Interviewer: The surface our binder covers is a mostly helical face of a DUF922 domain-containing protein from an unclassified Rhodanobacter. The binder is a nanobody, numbered sequentially along its chain rather than by an antibody scheme.

The target, possibly one domain of the full protein: MGLRIRQVLAAVVIGTTSCVASANDVLLVHYDIVGKSANDLRQELNTKGPTDKDGKRFDGITQWHVAWTFHYAPTTEGCKLTEIRTSVEGTTTLPRWVDGSNASNSLIRKWQDYMAALSLHEDGHYAHGVGAAKEIEALGQSFHVSDNCSTIAKAFNDQASSILERYKAMDATYDNDTNHGQTQGARFP

The starting nanobody: QVQLVESGGGLVQAGGSLRLSCAASGSTFIFLISGWYRQAPGKERELVAAILFDGSTNYADSVKGRFTISRDNAKNTVYLQMNSLKPEDTAVYYCNFLAANPNLDDGSSHVYWGKGTPVTVSS

This is the structural model for those sequences.
Amino acid sequence: MGLRIRQVLAAVVIGTTSCVASANDVLLVHYDIVGKSANDLRQELNTKGPTDKDGKRFDGITQWHVAWTFHYAPTTEGCKLTEIRTSVEGTTTLPRWVDGSNASNSLIRKWQDYMAALSLHEDGHYAHGVGAAKEIEALGQSFHVSDNCSTIAKAFNDQASSILERYKAMDATYDNDTNHGQTQGARFP
Amino acid sequence: QVQLVESGGGLVQAGGSLRLSCAASGSTFIFLISGWYRQAPGKERELVAAILFDGSTNYADSVKGRFTISRDNAKNTVYLQMNSLKPEDTAVYYCNFLAANPNLDDGSSHVYWGKGTPVTVSS
């Protein structure tokens, strides 16, 4: 099993600490397919591709999760968040054609074009998690309640969860609107 | 509501350059992915270039080194600089945005397509 982690390490700049968040923090997992023709590869995709929670099979799939942590403190007017941190973790599962070195150049080109489009489509799924995390972080930057601090955690978590659910709904609509990436060029053969 | 307005297409001789623009107007957006696609007559629509939420870019092999995608967040505009144009680049070019509108949370579509701008490259 090949494990590919898509990470970019930023260069250290003079006078700065070299702590750099990854530009893309998605765990890339592959399933191997074999074939010498487009029909062979389509059959392999149809039988080996990942399934969603309902058992429906796809050529690729992305799962993402958003987490947040925060601190708060009393104020003269109630309570406010003093720190908010978010993280996004994701796993993208994609096919890998392992015996294609002797295939025709036209099939190899068609496969490469398909994989570029499929990968971009799956990046679109993960981007919804990033959007949710950014919006939750923005909510926390100025979040306060006029009560004492006994209510702020629930108040914040309720609004953050509402943001997360909106992005989950948009992520589901994204597949419908793109016909699972086909309008973005993710068609094979 | 939200509109995507493409401009910068037209007729150009081979070896020339064009700069396509696509401006989003209307509501506030959170841009997740922006891209350019093209469709030649009798062919399927194909990805040309995309710019992701983290600023990373993706290009079709046929345009690498010749085309550059960029984004101006202040103007809600994505650009495609097309250099060293070839007759094979002749197509209708469409911009595409995957964008969240924080004022719409009804699960409605947030994938937007422009109407297309034709590009013709003569030999």

How do they meet?

Designer: The nanobody's CDR1 and CDR2 loops lie along the target helix carrying Leu120, Asp123, Ala127 and His128. CDR3 reaches across to the target's Tyr167, Met170, Tyr174 and Asp177, while the framework meets its Gln184 and Arg187. Every structure and outcome here is computed, and none is confirmed by experiment. Each round compares one change with the parent, meaning the best design so far.

Interviewer: The first round changes serine 109 to glutamine in CDR3. Does that loosen the nanobody's hold?

Designer: Yes, the predicted hold is weaker, so we keep the serine. Ser109 donates a hydrogen bond to the target's Asp177. The longer glutamine gives that up, bonding instead to the backbone of Met170 and resting against Met170 and Tyr174. It touches more of the target, but apparently that does not repay the loss of a short bond to a charged partner.

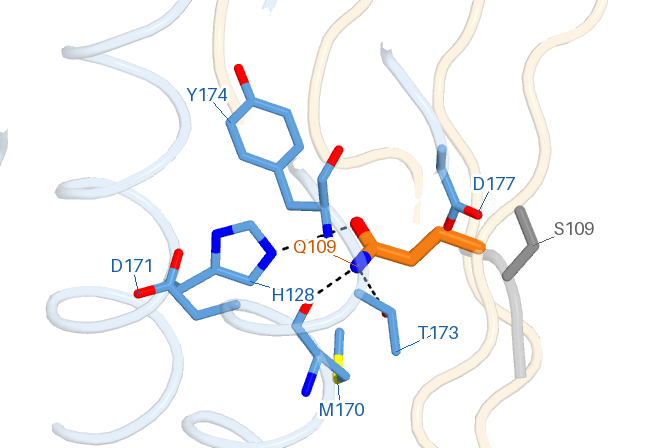
Serine 109 to glutamine near the target's Met170, Tyr174 and Asp177, with the old side chain gray, the new one orange and target residues blue. Here and below, any dashes link polar atoms that lie close in one sampled model; the discussion ignores those that don't recur across predictions.

Interviewer: With leucine 32 to tryptophan, in CDR1, does binding retain, exceed or fall short of the parent's level?

Designer: It is predicted to fall far short. Leu32 nestles against the target's Ala127 and His128. Tryptophan keeps Ala127 but trades His128 for Gly131, and its neighbors are disturbed: the binder's His110 loses its hydrogen bond to His128, and Phe53 slides from the target's Tyr126 and Ala127 toward Lys134. The large, rigid ring system probably does not fit here.

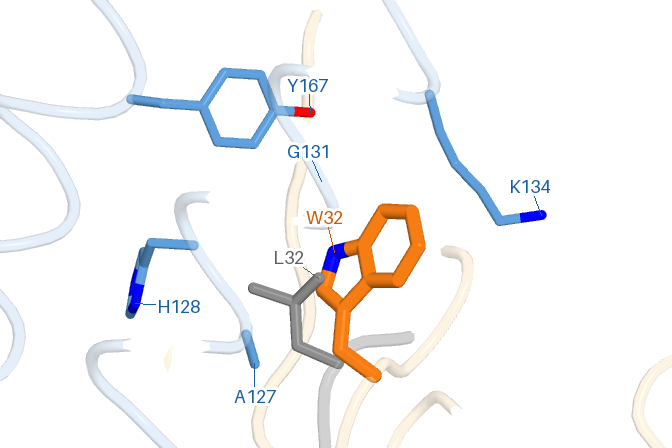
Leucine 32 to tryptophan beside the target's Ala127, His128 and Gly131.

Interviewer: Does glycine 107 to serine, in CDR3, reduce binding?

Designer: No, it increases predicted binding, and this variant becomes the parent. Gly107 only grazes the target's Thr173. With serine, the residue forms a backbone hydrogen bond to Thr173 and leans on Ala169, while the binder's Pro102 comes into contact with the target's Glu135. Serine allows the backbone less freedom than glycine, which may help the loop settle against this helix.

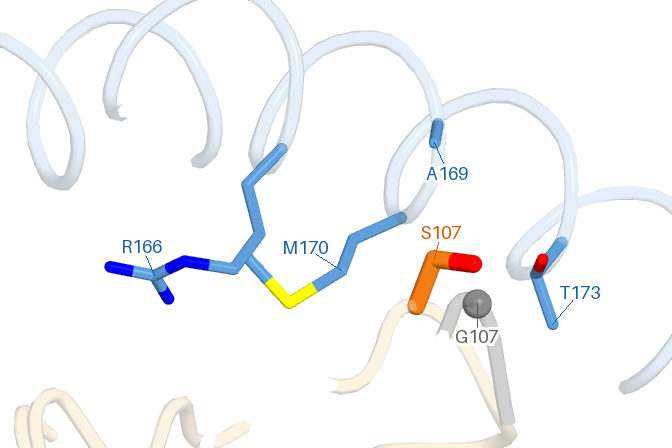
Glycine 107 to serine near the target's Ala169 and Thr173.

Interviewer: How should leucine 32 to methionine rank against that new parent?

Designer: About level in predicted binding, so leucine stays. Methionine covers the same target residues, Ala127 and His128, and the only addition is a contact between the binder's Phe53 and the target's Asn24. A flexible, nonpolar chain of similar volume seems able to do leucine's job.

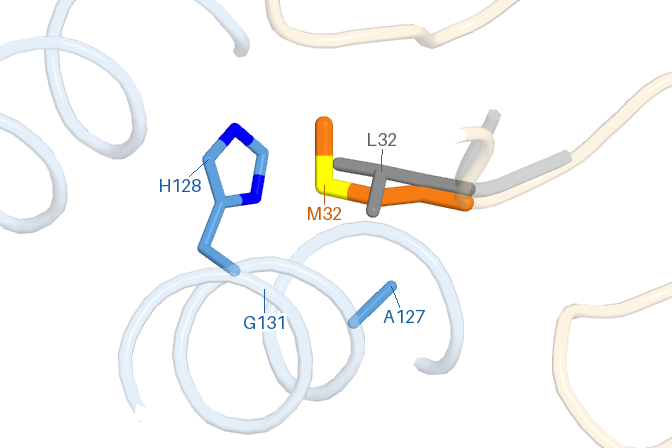
Leucine 32 to methionine next to the target's Ala127 and His128.

Interviewer: Is histidine 110 to alanine, in CDR3, likely to be harmful?

Designer: Yes, the prediction is that it is very harmful. His110 hydrogen bonds to the target's His128 and fits against Met170 and Tyr174, so it links two helices. Alanine can do neither and merely brushes Asp177. The whole nanobody shifts, with its Ala100 leaving the target's Tyr167 and its Phe53 moving toward Gly131 and Lys134. I infer that the histidine anchors this pose, and it stays.

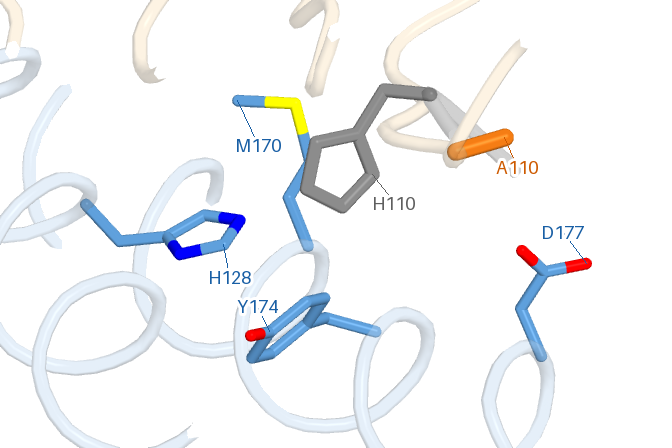
Histidine 110 to alanine among the target's His128, Met170, Tyr174 and Asp177.

Interviewer: What happens if we go with isoleucine 33 to leucine, in CDR1?

Designer: Predicted binding is roughly unchanged, and the parent stands. Ile33 touches the target's Leu120 and Asp123, while leucine keeps only Leu120. The binder also loses the contacts of Phe53 with Tyr126 and of Pro102 with Glu135. Those losses seem to cost little in this pose, perhaps because the isomer still covers the nonpolar Leu120.

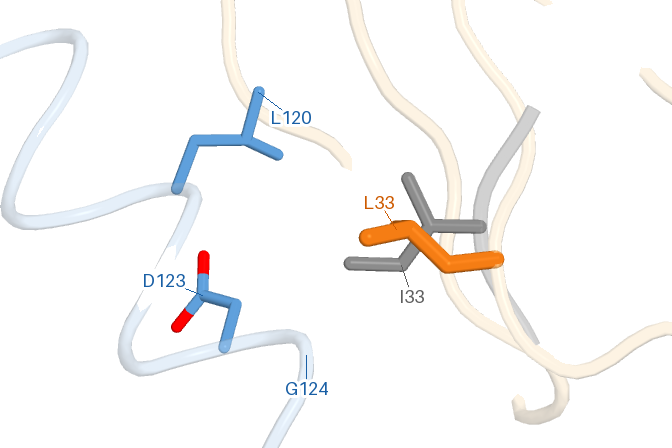
Isoleucine 33 to leucine by the target's Leu120, Asp123 and Gly124.

Interviewer: Does leucine 32 to tyrosine weaken the grip on the target?

Designer: Yes, the modelled grip is much weaker. Tyrosine still reaches the target's Ala127 and His128, but the nanobody moves. Its Leu98 comes away from His128, and its Phe53 from Tyr126 and Ala127. New hydrogen bonds, from the binder's Tyr37 to the Gln184 backbone and from Ser109 to His128, do not compensate. With both aromatics faring badly and methionine tolerated, position 32 appears to lack room for a bulky ring.

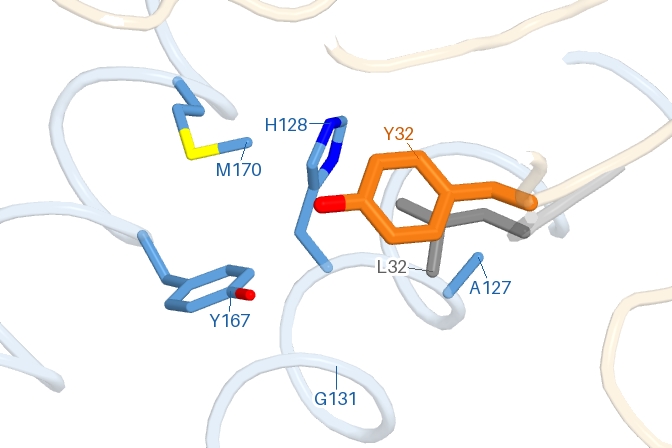
Leucine 32 to tyrosine against the target's Ala127 and His128.

Interviewer: Does the isoleucine 33 to glutamate variant match the parent, beat it or fall short?

Designer: It falls well short in the prediction, which offers no trustworthy placement of the nanobody, so I cannot describe new contacts. The isoleucine lies against the target's Leu120 and Asp123. Glutamate would put a negative charge beside a greasy side chain and another negative charge, a plausible reason why it fares so much worse than leucine.

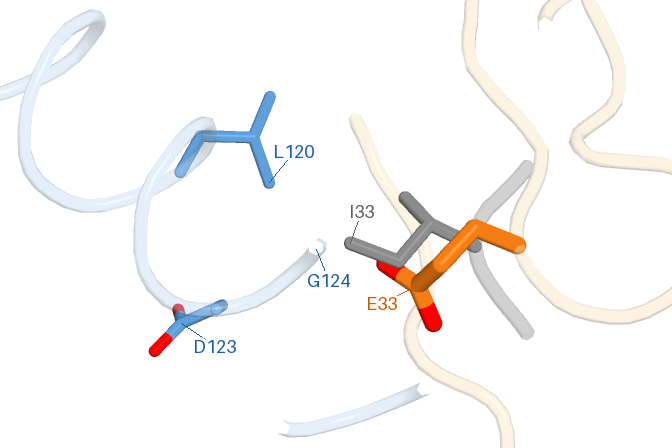
Isoleucine 33 to glutamate, with the variant laid onto the parent's pose near the target's Leu120 and Asp123.

Interviewer: Does leucine 98 to tyrosine, at the base of CDR3, lower binding?

Designer: No, computed binding rises, and the tyrosine joins Ser107 in a new parent. Leu98 touches the target's Gly124, His128 and Tyr174. Tyrosine lets go of Gly124, hydrogen bonds to His128 and spreads over Met170, Tyr174 and Asp177. A ring with a polar tip plausibly suits this mix of nonpolar and polar groups. The pose also adjusts: the binder's Ile33 moves from Leu120 and Asp123 to Gly124 and Tyr174, its Leu52 takes up Leu120, and its Phe53 leaves Tyr126. The gain may therefore owe something to the repacking as well.

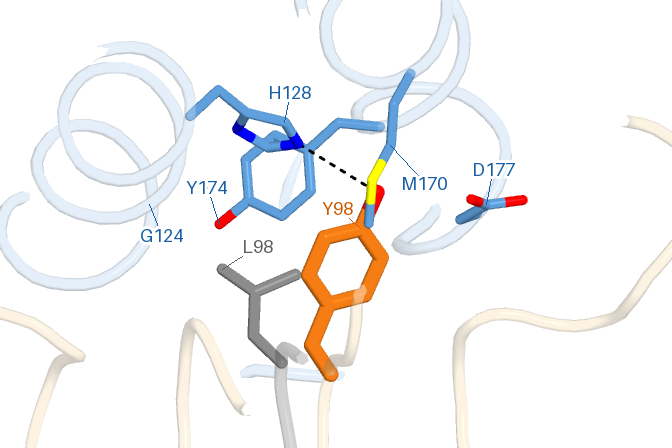
Leucine 98 to tyrosine among the target's Gly124, His128, Met170, Tyr174 and Asp177.

Interviewer: Where does asparagine 101 to aspartate, also in CDR3, rank?

Designer: Level with the parent in predicted binding, so it is not carried forward. Neither side chain makes lasting contact with the target, which probably explains why the added charge matters little. Nearby, the binder's Val111 gains a contact with Asp177 and its Tyr98 loses one with Met170.

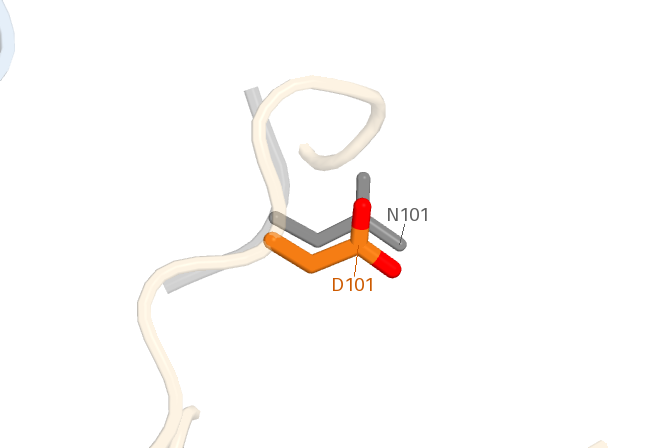
Asparagine 101 to aspartate, with no target residue close enough to be drawn.

Interviewer: Would asparagine 58 to threonine, in CDR2, be likely to do harm?

Designer: No, it is expected to be neutral, and asparagine stays. Asn58 rests on the target's Leu120, whereas threonine touches Ala116, a turn earlier on the helix. The binder's Leu104 also meets Arg166, and its Val111 meets Asp177. It looks like an even exchange of modest contacts.

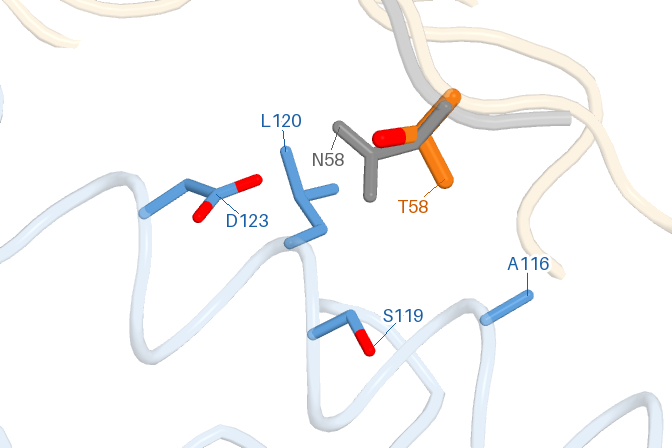
Asparagine 58 to threonine near the target's Ala116 and Leu120.

Interviewer: And what happens with phenylalanine 53 to leucine, in CDR2?

Designer: Predicted binding improves, making this the parent, with Ser107 and Tyr98 retained. By now Phe53 sits over the target's Val130, Gly131 and Lys134. Leucine keeps Val130 and Lys134 and drops Gly131. A smaller aliphatic group may sit more comfortably between the valine and the lysine's hydrocarbon stem, but with nothing gained, the contacts alone do not explain the result.

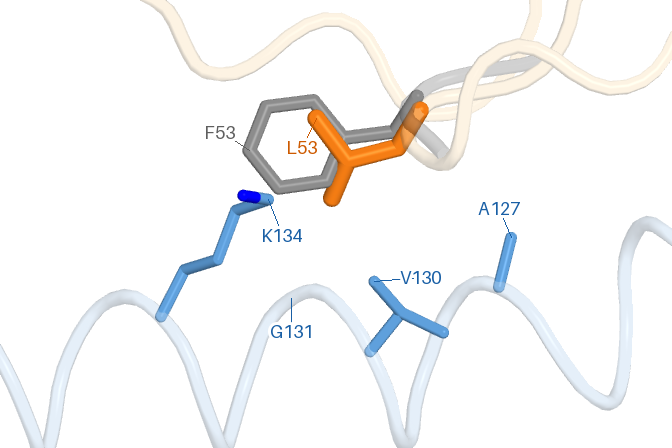
Phenylalanine 53 to leucine beside the target's Val130, Gly131 and Lys134.

Interviewer: On this parent, does isoleucine 33 to leucine reduce the hold?

Designer: Yes, the predicted hold is reduced, so isoleucine remains. Ile33 now lies against the target's Gly124 and Tyr174. Leucine keeps Gly124 but swaps Tyr174 for Leu120, and the binder's Tyr98 loses touch with Asp177. The same change was neutral earlier, when position 33 had different partners. Since the repacking, isoleucine's branching close to the backbone seems to matter, so a change tolerated in one parent can cost in another.

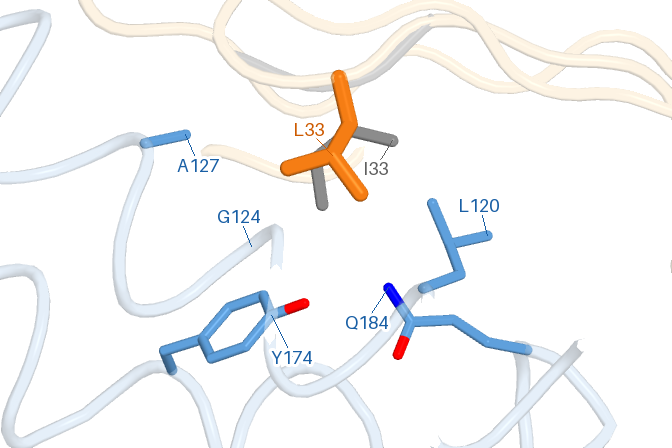
Isoleucine 33 to leucine among the target's Leu120, Gly124 and Tyr174.

Interviewer: Does aspartate 105 to serine, in CDR3, keep the parent's binding, exceed it or fall below it?

Designer: It keeps about the same predicted binding, and the parent is unchanged. Asp105 touches the target's Arg166 in the starting design, but in this parent it has no stable partner, and neither does serine. Removing the charge apparently takes little from the interface.

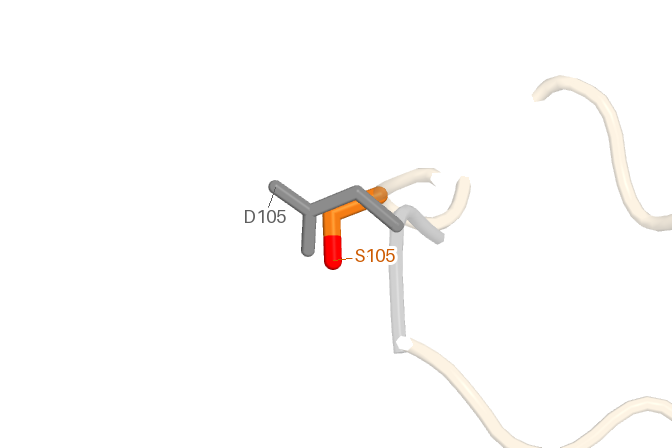
Aspartate 105 to serine, with no target residue near enough to show.

Interviewer: Does valine 111 to proline, late in CDR3, cost any binding?

Designer: No, modelled binding holds, though without a gain, so valine stays. Both residues touch the target's Asp177. The binder's Tyr98 switches its hydrogen bond from His128 to Asp177, which suggests that either partner can satisfy its hydroxyl and that the loop tolerates proline's stiffness.

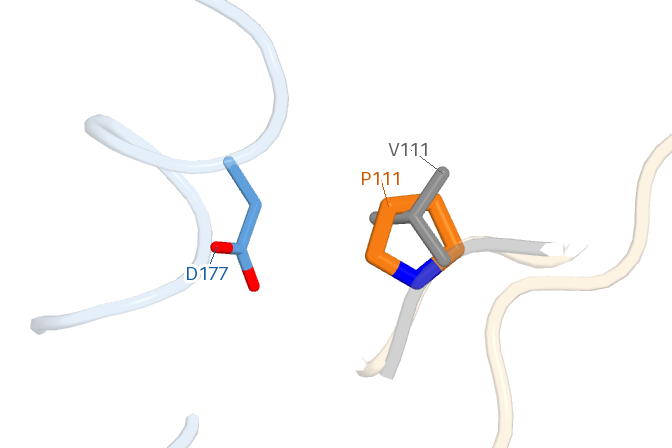
Valine 111 to proline next to the target's Asp177.

Interviewer: How does leucine 104 to serine, in CDR3, compare with the parent?

Designer: Its predicted binding is level, and it is not adopted. Neither residue engages the target consistently. Exchanging a greasy side chain for a small polar one probably matters little because this stretch of loop is largely clear of the interface.

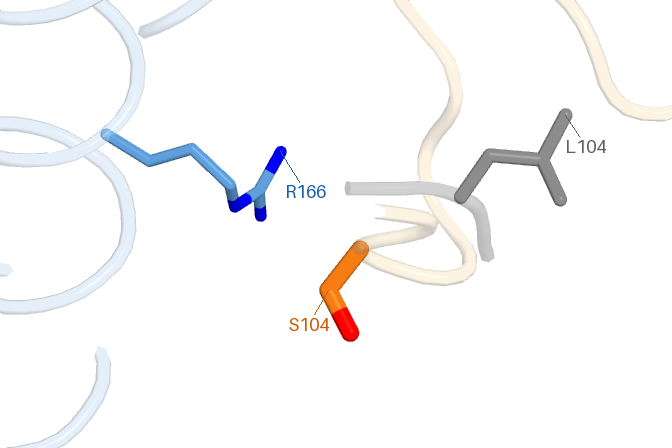
Leucine 104 to serine near the target's Arg166, with the parent laid onto the variant's pose.

Interviewer: Which design comes out best overall?

Designer: The one combining glycine 107 to serine, leucine 98 to tyrosine and phenylalanine 53 to leucine. Its predicted binding is far better than the starting design's, and its interface is modelled with confidence.

Its sequence: QVQLVESGGGLVQAGGSLRLSCAASGSTFIFLISGWYRQAPGKERELVAAILLDGSTNYADSVKGRFTISRDNAKNTVYLQMNSLKPEDTAVYYCNFYAANPNLDDSSSHVYWGKGTPVTVSS

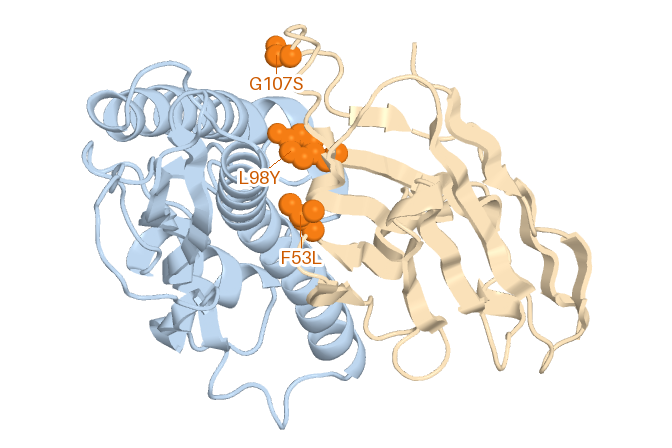
The whole final complex, with the target pale blue, the nanobody pale orange and the side chains that differ from the start as orange spheres.

Interviewer: So what does this target want from a binder?

Designer: The predictions favor close coverage of the patch formed by the target's His128, Met170 and Tyr174. On the binder, that means tyrosine at 98, offering both a ring and a hydrogen bond, a medium-sized nonpolar chain at 32, and isoleucine at 33. They favor keeping His110, although it touches only Met170 in the final pose and alanine was tried only before Tyr98 arrived. They prefer serine to glycine at 107, serine to glutamine at 109, and leucine to phenylalanine at 53, facing the target's Val130 and Lys134.

Around that core, the binder's Leu47, Ala50 and Leu52 cover the target's Leu120, and its Glu44 forms a salt bridge with Arg187, though no round tests these. Positions 58, 101, 104, 105 and 111 tolerate the changes tried. What the predictions disfavor most is a bulky aromatic at 32, a negative charge at 33, and cutting His110 down to alanine.